Designing an antibody Fv against a PqqD family protein

Our target is a PqqD family protein of the HPr-rel-A system, from Nitrosomonadaceae.

Here is its sequence: MSTHSFWQSNNFQTLLIEDWGDEYTVFQPDSGKTHYLNQMSMHILSFLNQHSASVFDISSHLGEQFEQNSDKEFQQNIQKILYHLDALGLIKKVK

Here is our starting Fv, its heavy chain (HC) and light chain (LC) each numbered sequentially: VH: EVTLKESGPALVKPTQTLTLTCTFSGFSLSKPLNSVGWIRQPPGKALEWLANIWPFDLKFYNPSLKNRLTISKDTSKNQVVLTMTNMDPVDTATYYCARFYIYGFDVWGQGTMVTVSS VL: DIQMTQSPSSLSASVGDRVTITCLASEDIKSSLAWYQQKPGKAPKLLIYAAKRLQSGVPSRFSGSGSGTDYTLTISSLQPEDFATYYCQQNRVNPYTFGGGTKVEIK

Computed backbone of the complex, before any changes:
Amino acid sequence: MSTHSFWQSNNFQTLLIEDWGDEYTVFQPDSGKTHYLNQMSMHILSFLNQHSASVFDISSHLGEQFEQNSDKEFQQNIQKILYHLDALGLIKKVK
Amino acid sequence: EVTLKESGPALVKPTQTLTLTCTFSGFSLSKPLNSVGWIRQPPGKALEWLANIWPFDLKFYNPSLKNRLTISKDTSKNQVVLTMTNMDPVDTATYYCARFYIYGFDVWGQGTMVTVSS
Amino acid sequence: DIQMTQSPSSLSASVGDRVTITCLASEDIKSSLAWYQQKPGKAPKLLIYAAKRLQSGVPSRFSGSGSGTDYTLTISSLQPEDFATYYCQQNRVNPYTFGGGTKVEIK
Repeated sequence: MSTHSFWQSNNFQTLLIEDWGDEYTVFQPDSGKTHYLNQMSMHILSFLNQHSASVFDISSHLGEQFEQNSDKEFQQNIQKILYHLDALGLIKKVK
Repeated sequence: EVTLKESGPALVKPTQTLTLTCTFSGFSLSKPLNSVGWIRQPPGKALEWLANIWPFDLKFYNPSLKNRLTISKDTSKNQVVLTMTNMDPVDTATYYCARFYIYGFDVWGQGTMVTVSS
Repeated sequence: DIQMTQSPSSLSASVGDRVTITCLASEDIKSSLAWYQQKPGKAPKLLIYAAKRLQSGVPSRFSGSGSGTDYTLTISSLQPEDFATYYCQQNRVNPYTFGGGTKVEIK
């Protein structure tokens, strides 16, 4: 049984998002802060806006070219991104 | 400039499968925040959402259509394909494909009228 | 599924009138609402997204307001080119759902 938390976006509809090509700016009106996200982080945020998901769910969706030998490493990288997005207030854990 | 265009048959017989292709340009389904959706409108009636496809093959369907819908993409051709099985005269409508970008369907195709009759 | 109830279903107004169209959601959609304009024989056109943000190229006489379950599209001074059917749509949760439409006719 997985022990991973489930995540979802936090107030996604309030964000002001600009596409600069290889990166995005995300302004949070509530905090007045602007964040820079790369494409991977934005893919994760967008995915979590569509439904809540675990690291495993996200890794499965994003890892179509993911090698089995690096499955844990890819999941660990996704987990680091989730913690970062959570620290920014862009996502939250689902109870 | 973002554009989308629907193609497919104008006439389909009852019970047949409808296949519609959306050819788009000006954006990529491999980039975040972009999605292609299908919406239909029976003559004189309201808009009805059918399906969306997101990057990495994330798909959502209108549950009222009882697994009649399949959406897929061909990123090498910038195309999205919708299939709808077991067509019935009540499915007669204009079918649109449109880009969903962040907050809504911001660019639409011109639509293609599909008539279902003997 | 979130039901969107749009009212009125039709209205007639004179050029220069202030027009208000209401959209009621069956549950809180957290401002995840879009307004579309559709003229006869044409595809819909996005006017307002995120309940109140004006799409680029849309005249400033259009505005959106509301929160929670109650949303409003306002045309501050109706113009002849505003003859159209207007739809609201929630995109808070799948399935995305549209209101029934409001046909605006110019007297």

However plausible they look, all the structures and binding effects here are computed, not measured.

We begin with HC F56H and LC K30S. Relative to the starting design, they weaken the predicted interaction. The phenylalanine rests against target H43, H61 and L62. Histidine hydrogen-bonds to H43 and reaches F47, but gives up H61, while HC P32 and P55 lose target Q39 and H43, respectively. The serine drops a backbone hydrogen bond to target Q13. These losses probably outweigh the gains, and we keep the starting design.

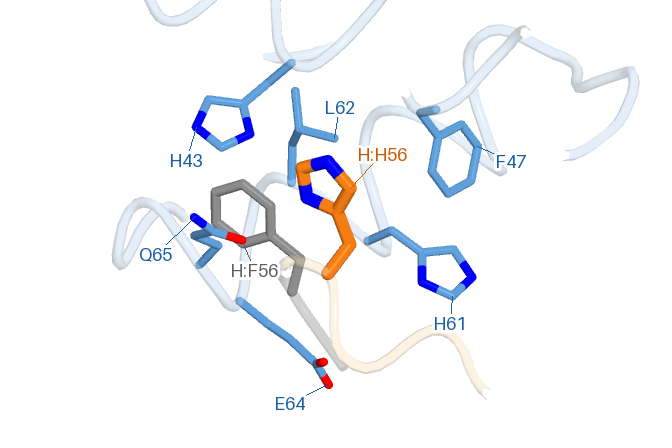
HC F56H, with the old side chain gray, the new one orange, and target residues including H43, F47, H61 and L62 blue. Only one of the repeated predictions is pictured each time, with dashes for its possible hydrogen bonds; some don't hold up in repeat predictions, and the text doesn't count them.

Round two tries HC Y103F with LC S32Q, and there is reason to expect far weaker binding. The tyrosine hydrogen-bonds to the backbone of target L15, and the serine just grazes target Q13. The variant cannot be placed reliably on the target, so we have no new contacts to explain the drop.

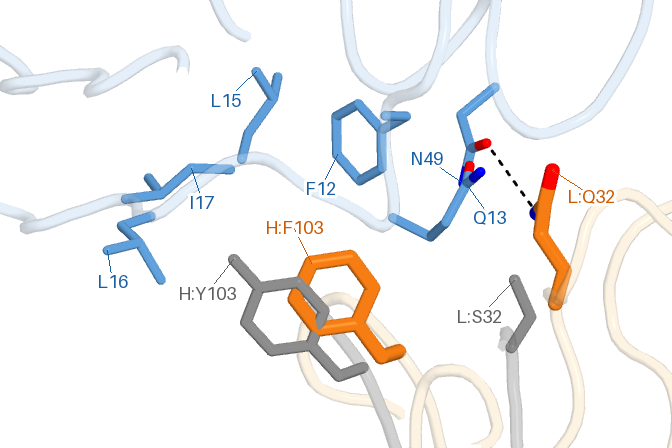
HC Y103F and LC S32Q, with target F12, Q13, L15 and I17.

Next come HC S30R and HC F105I. Against the best design so far, this variant loses on predicted affinity. Arginine keeps the serine's backbone hydrogen bond to target H43, and neither residue at HC 105 has a lasting target contact. However, HC I102 comes off target F12. Perhaps F105 helps support that loop, though the pair cannot establish this.

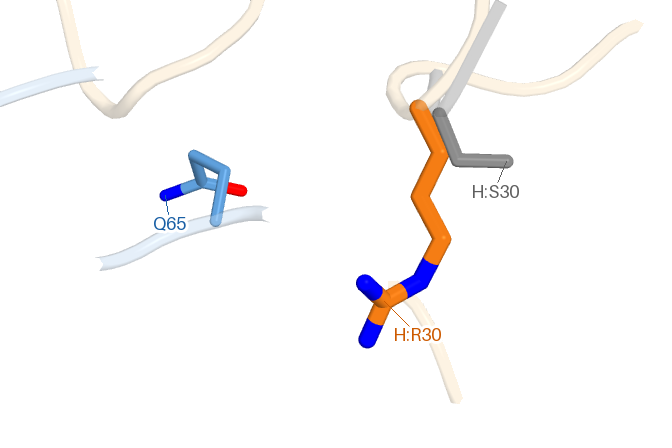
HC S30R, with target Q65.

Round four combines HC L58V and LC S32A, which make the modelled interaction much weaker. The leucine lies against target F47, Q50 and H61, while the serine only brushes target Q13. No dependable structure emerges. Valine may be too short to fill the leucine's place, but the alanine could also contribute.

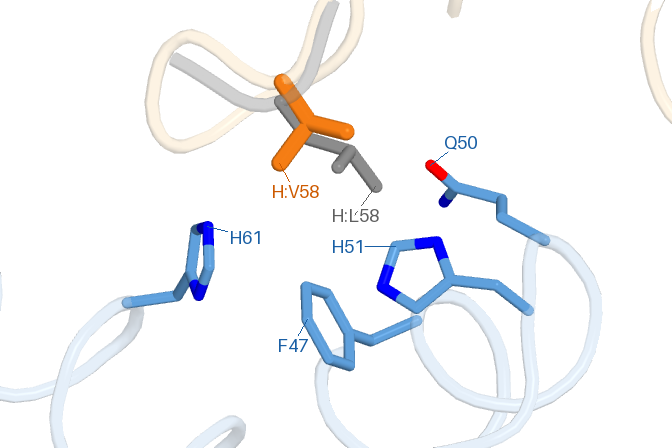
HC L58V, with target F47, Q50, H51 and H61.

Now take HC P32L with LC R53T. We can expect far weaker binding. The proline nestles among target Y24, Q39, M42 and H43. The arginine hydrogen-bonds to the target backbone at T14 and L15 and leans on T14 and L16. The variant's position is uncertain, and changing either well-connected residue could be responsible.

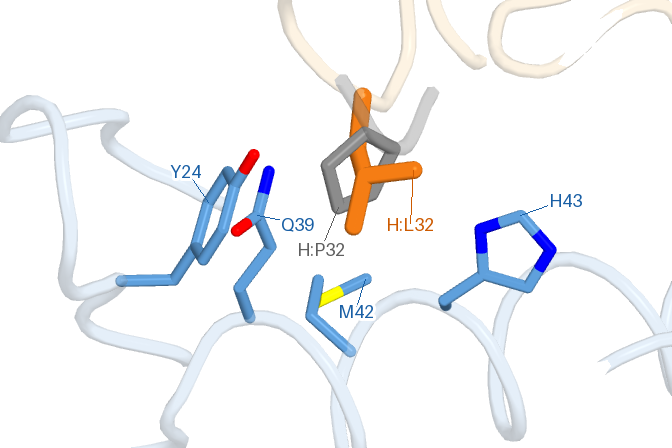
HC P32L, with target Y24, Q39, M42 and H43.

In round six, the HC P32Q and HC Y103F variant loses heavily on predicted affinity. A flexible, polar glutamine replaces the rigid ring beside target Y24 and M42, and phenylalanine lacks the hydroxyl of the tyrosine that bonds to target L15. With no trustworthy placement, we cannot separate their effects.

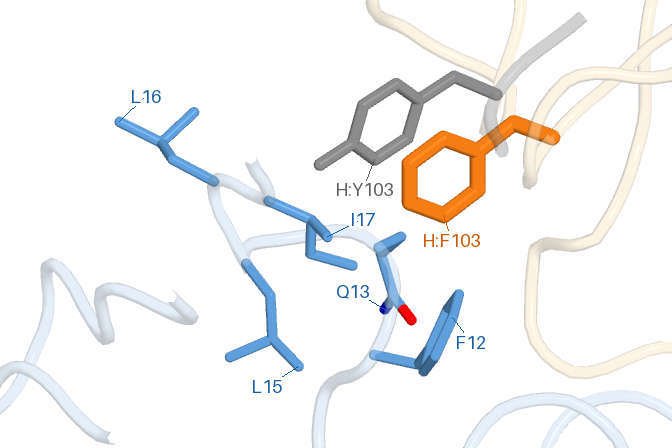
HC Y103F, with target F12, Q13, L15, L16 and I17.

Round seven brings HC F56N and LC S32H. Relative to the best design so far, they greatly weaken the computed interaction. The new contacts are unresolved. A small, polar asparagine plausibly covers target H43, H61 and L62 poorly, and histidine may add unwelcome bulk near target Q13.

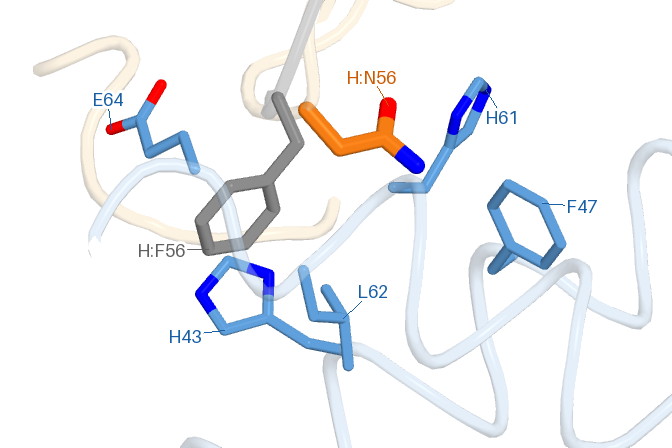
HC F56N laid onto the earlier design's pose, with target H43, F47, H61 and L62.

Then we try HC K31Y and HC P55N, and there is reason to expect much weaker binding. The lysine forms a salt bridge with target D19, which a neutral tyrosine cannot replace, and the proline sits against target H43. Either loss could matter, but the variant has no reliable structure to check.

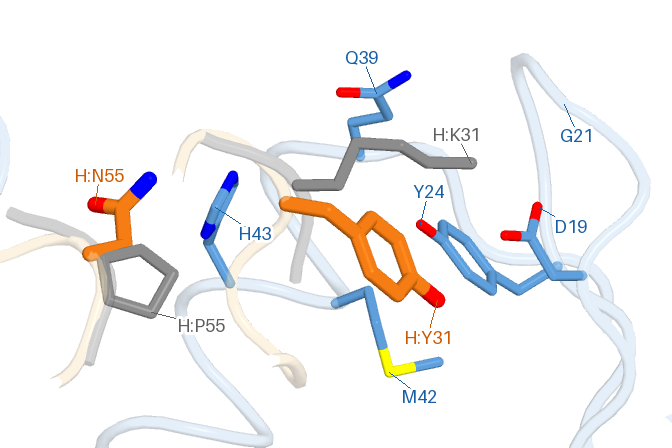
HC K31Y and HC P55N laid onto the earlier design's pose, with target D19, Y24 and H43.

Round nine pairs HC S30R with HC F56L. Against the best design so far, still our original, this variant wins on predicted affinity. Arginine keeps the backbone hydrogen bond to target H43 and adds one to Q65. Leucine holds target H61 and L62 and trades H43 for F47 and Q65, while HC P55 loosens from target H43. A smaller, still hydrophobic side chain may suit this helical surface, though either mutation could supply the gain. We carry both forward.

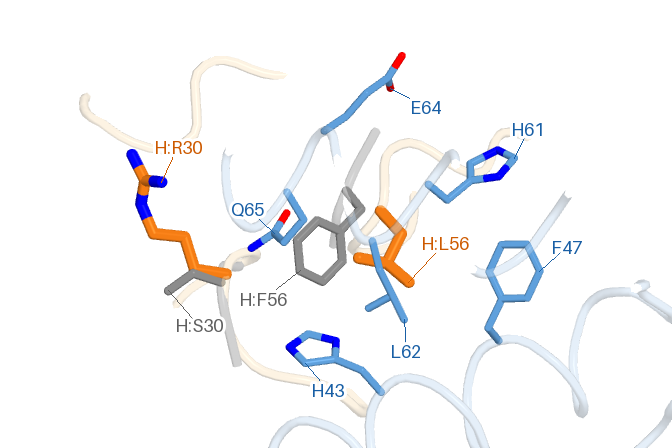
HC F56L and HC S30R, with target H43, F47, H61, L62 and Q65.

On that background, HC P32F and LC S32H make the predicted interaction far weaker. Both enlarge a side chain already in contact: the proline with target Y24, Q39, M42 and H43, and the serine, by now, with target Q13. Crowding is a reasonable guess, although no clear bound arrangement emerges.

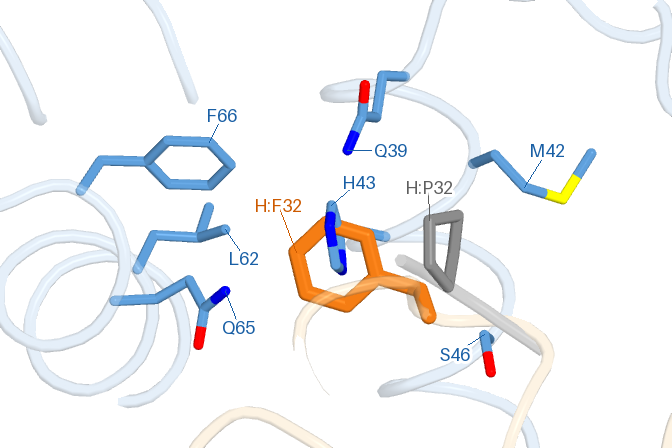
HC P32F laid onto the earlier design's pose, with target Q39, M42, H43 and S46.

Round eleven tests HC P55N and HC Y101R, and we should expect much weaker binding. The proline only skims target H43, as the tyrosine does target D19. You might imagine arginine pairing with that aspartate, but the variant cannot be positioned with confidence. Such light contacts do not explain so large a loss.

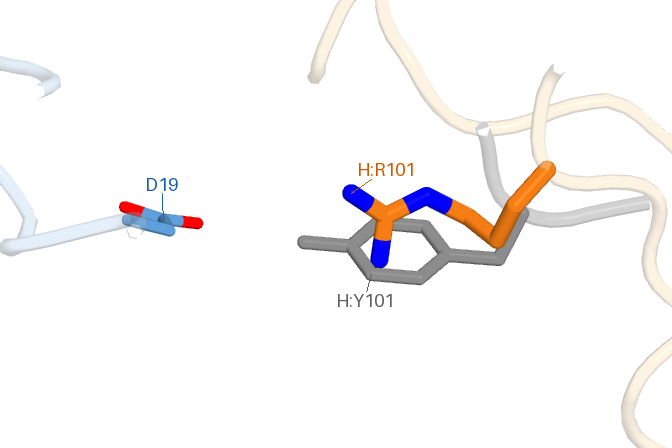
HC Y101R laid onto the earlier design's pose, with target D19.

Next, the HC Y103N and LC K30N variant beats the best design so far on computed affinity. At HC 103, asparagine gives up the tyrosine's packing on target Q13 and its hydrogen bond to L15, merely brushing F12 and Q13. At LC 30, where lysine no longer holds a steady contact, asparagine makes a hydrogen bond to target N11 and a backbone hydrogen bond to Q13. HC L33 also regains target F12. The gains apparently outweigh the losses, and both mutations stay.

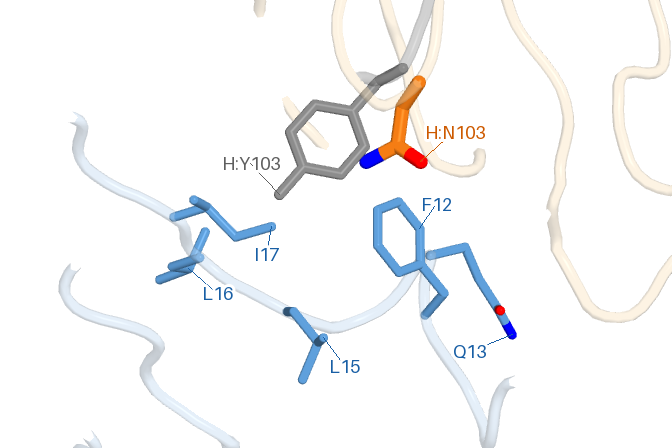
HC Y103N, with target F12, Q13 and L15.

Round thirteen introduces HC S35G and LC N94Y, and there is reason to expect stronger binding. The asparagine hardly reaches target Q50, whereas the longer tyrosine hydrogen-bonds to it, as LC Y96 loses its own bond there. HC 35 has no steady target contact before or after, but HC L33 gains a backbone hydrogen bond to target S46. Glycine may let that loop settle differently, although neither mutation is tested alone. We keep both.

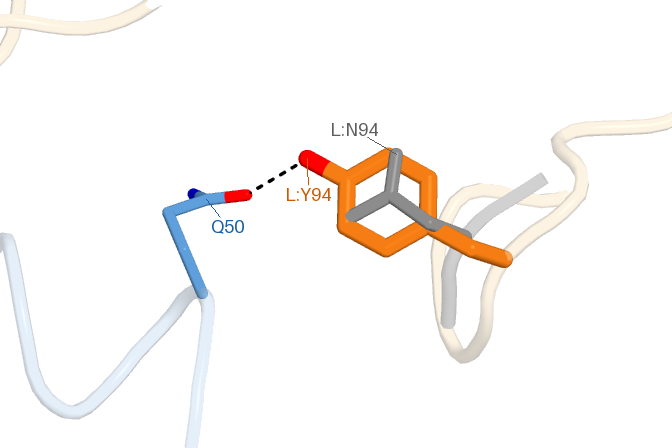
LC N94Y, with target Q50.

Now consider HC R30T and HC P32Y. Relative to the best design so far, they make the modelled interaction much weaker. The arginine has backbone hydrogen bonds to target H43 and Q65, and the proline still sits among target Y24, Q39, M42 and H43. We get no dependable placement, but tyrosine may simply not fit the proline's site.

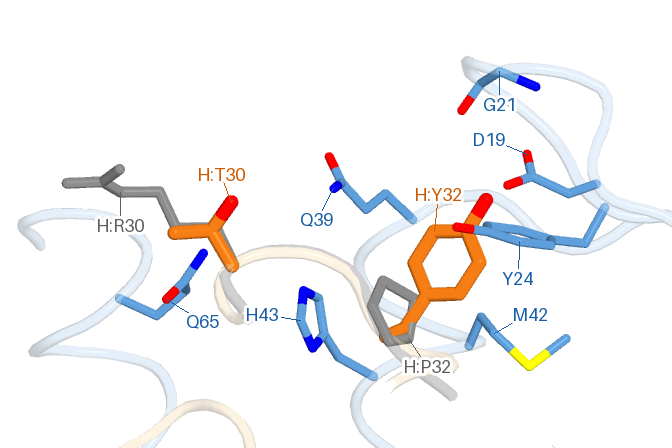
HC P32Y and HC R30T laid onto the earlier design's pose, with target Y24, M42, H43 and Q65.

In round fifteen, the HC L56N and HC F60N variant loses by a wide margin on predicted affinity. The leucine now touches target H43, F47, H61, L62 and Q65, and the phenylalanine rests on target Q50. Small amides probably cannot replace that nonpolar packing, though the variant's own contacts are unknown.

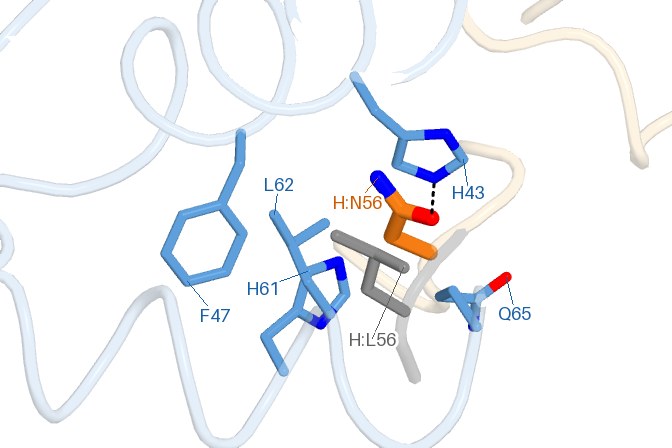
HC L56N, with target H43, F47, H61, L62 and Q65.

Round sixteen combines HC R30T and LC R53T, which weaken the predicted interaction. At HC 30, threonine retains the backbone hydrogen bond to target H43 but loses Q65. At LC 53, it loses all the arginine's bonding and packing along target T14, L15 and L16. Threonine seems to lack the reach, and we keep neither mutation.

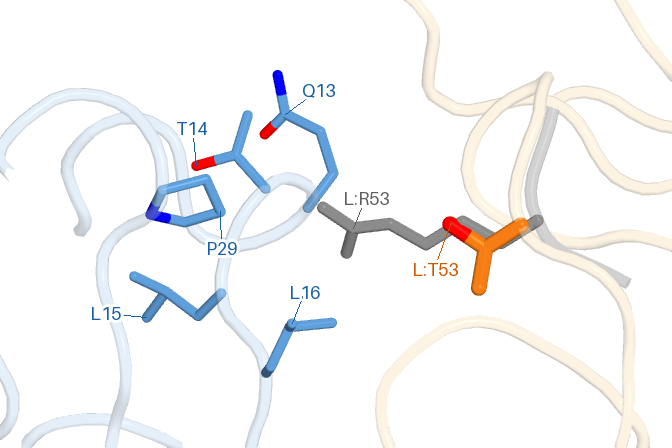
LC R53T, with target T14, L15 and L16.

Our best design overall therefore comes from round thirteen. It carries HC S30R, S35G, F56L and Y103N with LC K30N and N94Y, and is predicted to bind far better than the start, through a confidently modelled interface.

Here is its sequence: VH: EVTLKESGPALVKPTQTLTLTCTFSGFSLRKPLNGVGWIRQPPGKALEWLANIWPLDLKFYNPSLKNRLTISKDTSKNQVVLTMTNMDPVDTATYYCARFYINGFDVWGQGTMVTVSS VL: DIQMTQSPSSLSASVGDRVTITCLASEDINSSLAWYQQKPGKAPKLLIYAAKRLQSGVPSRFSGSGSGTDYTLTISSLQPEDFATYYCQQNRVYPYTFGGGTKVEIK

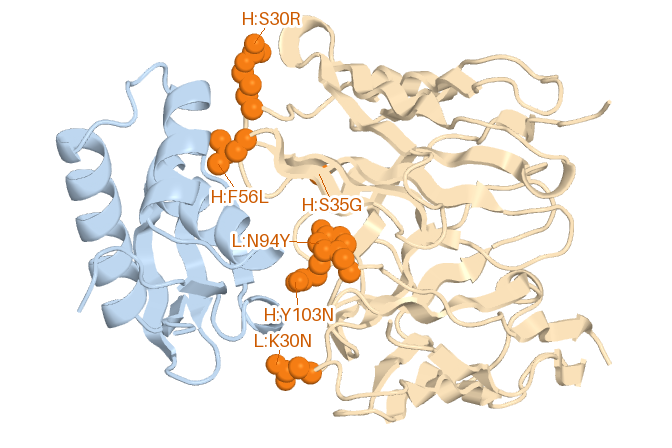
The final complex, with the target pale blue, the binder pale orange, and side chains that differ from the start as orange spheres.

So what does this target want? Our mutations come in pairs, so each preference is an inference. The predictions favor compact, nonpolar packing: proline at HC 32 against target Y24, M42 and H43, HC L33 and I102 over target F12 and I17, and leucines at HC 56 and 58 around target F47. They favor aromatics around target Q50, supplied by HC W54, HC F60 and LC Y94.

For polar contacts, they favor a positive charge at HC 31 facing target D19, asparagine at LC 30 beside target N11 and Q13, and arginines at HC 30, near target H43 and Q65, and at LC 53, along target T14 to L16. They argue against polar residues at HC 56, shorter ones at HC 58 or LC 53, and replacing LC S32. Above all, they favor leaving HC P32 alone, since every variant that changes it is predicted to bind far more weakly.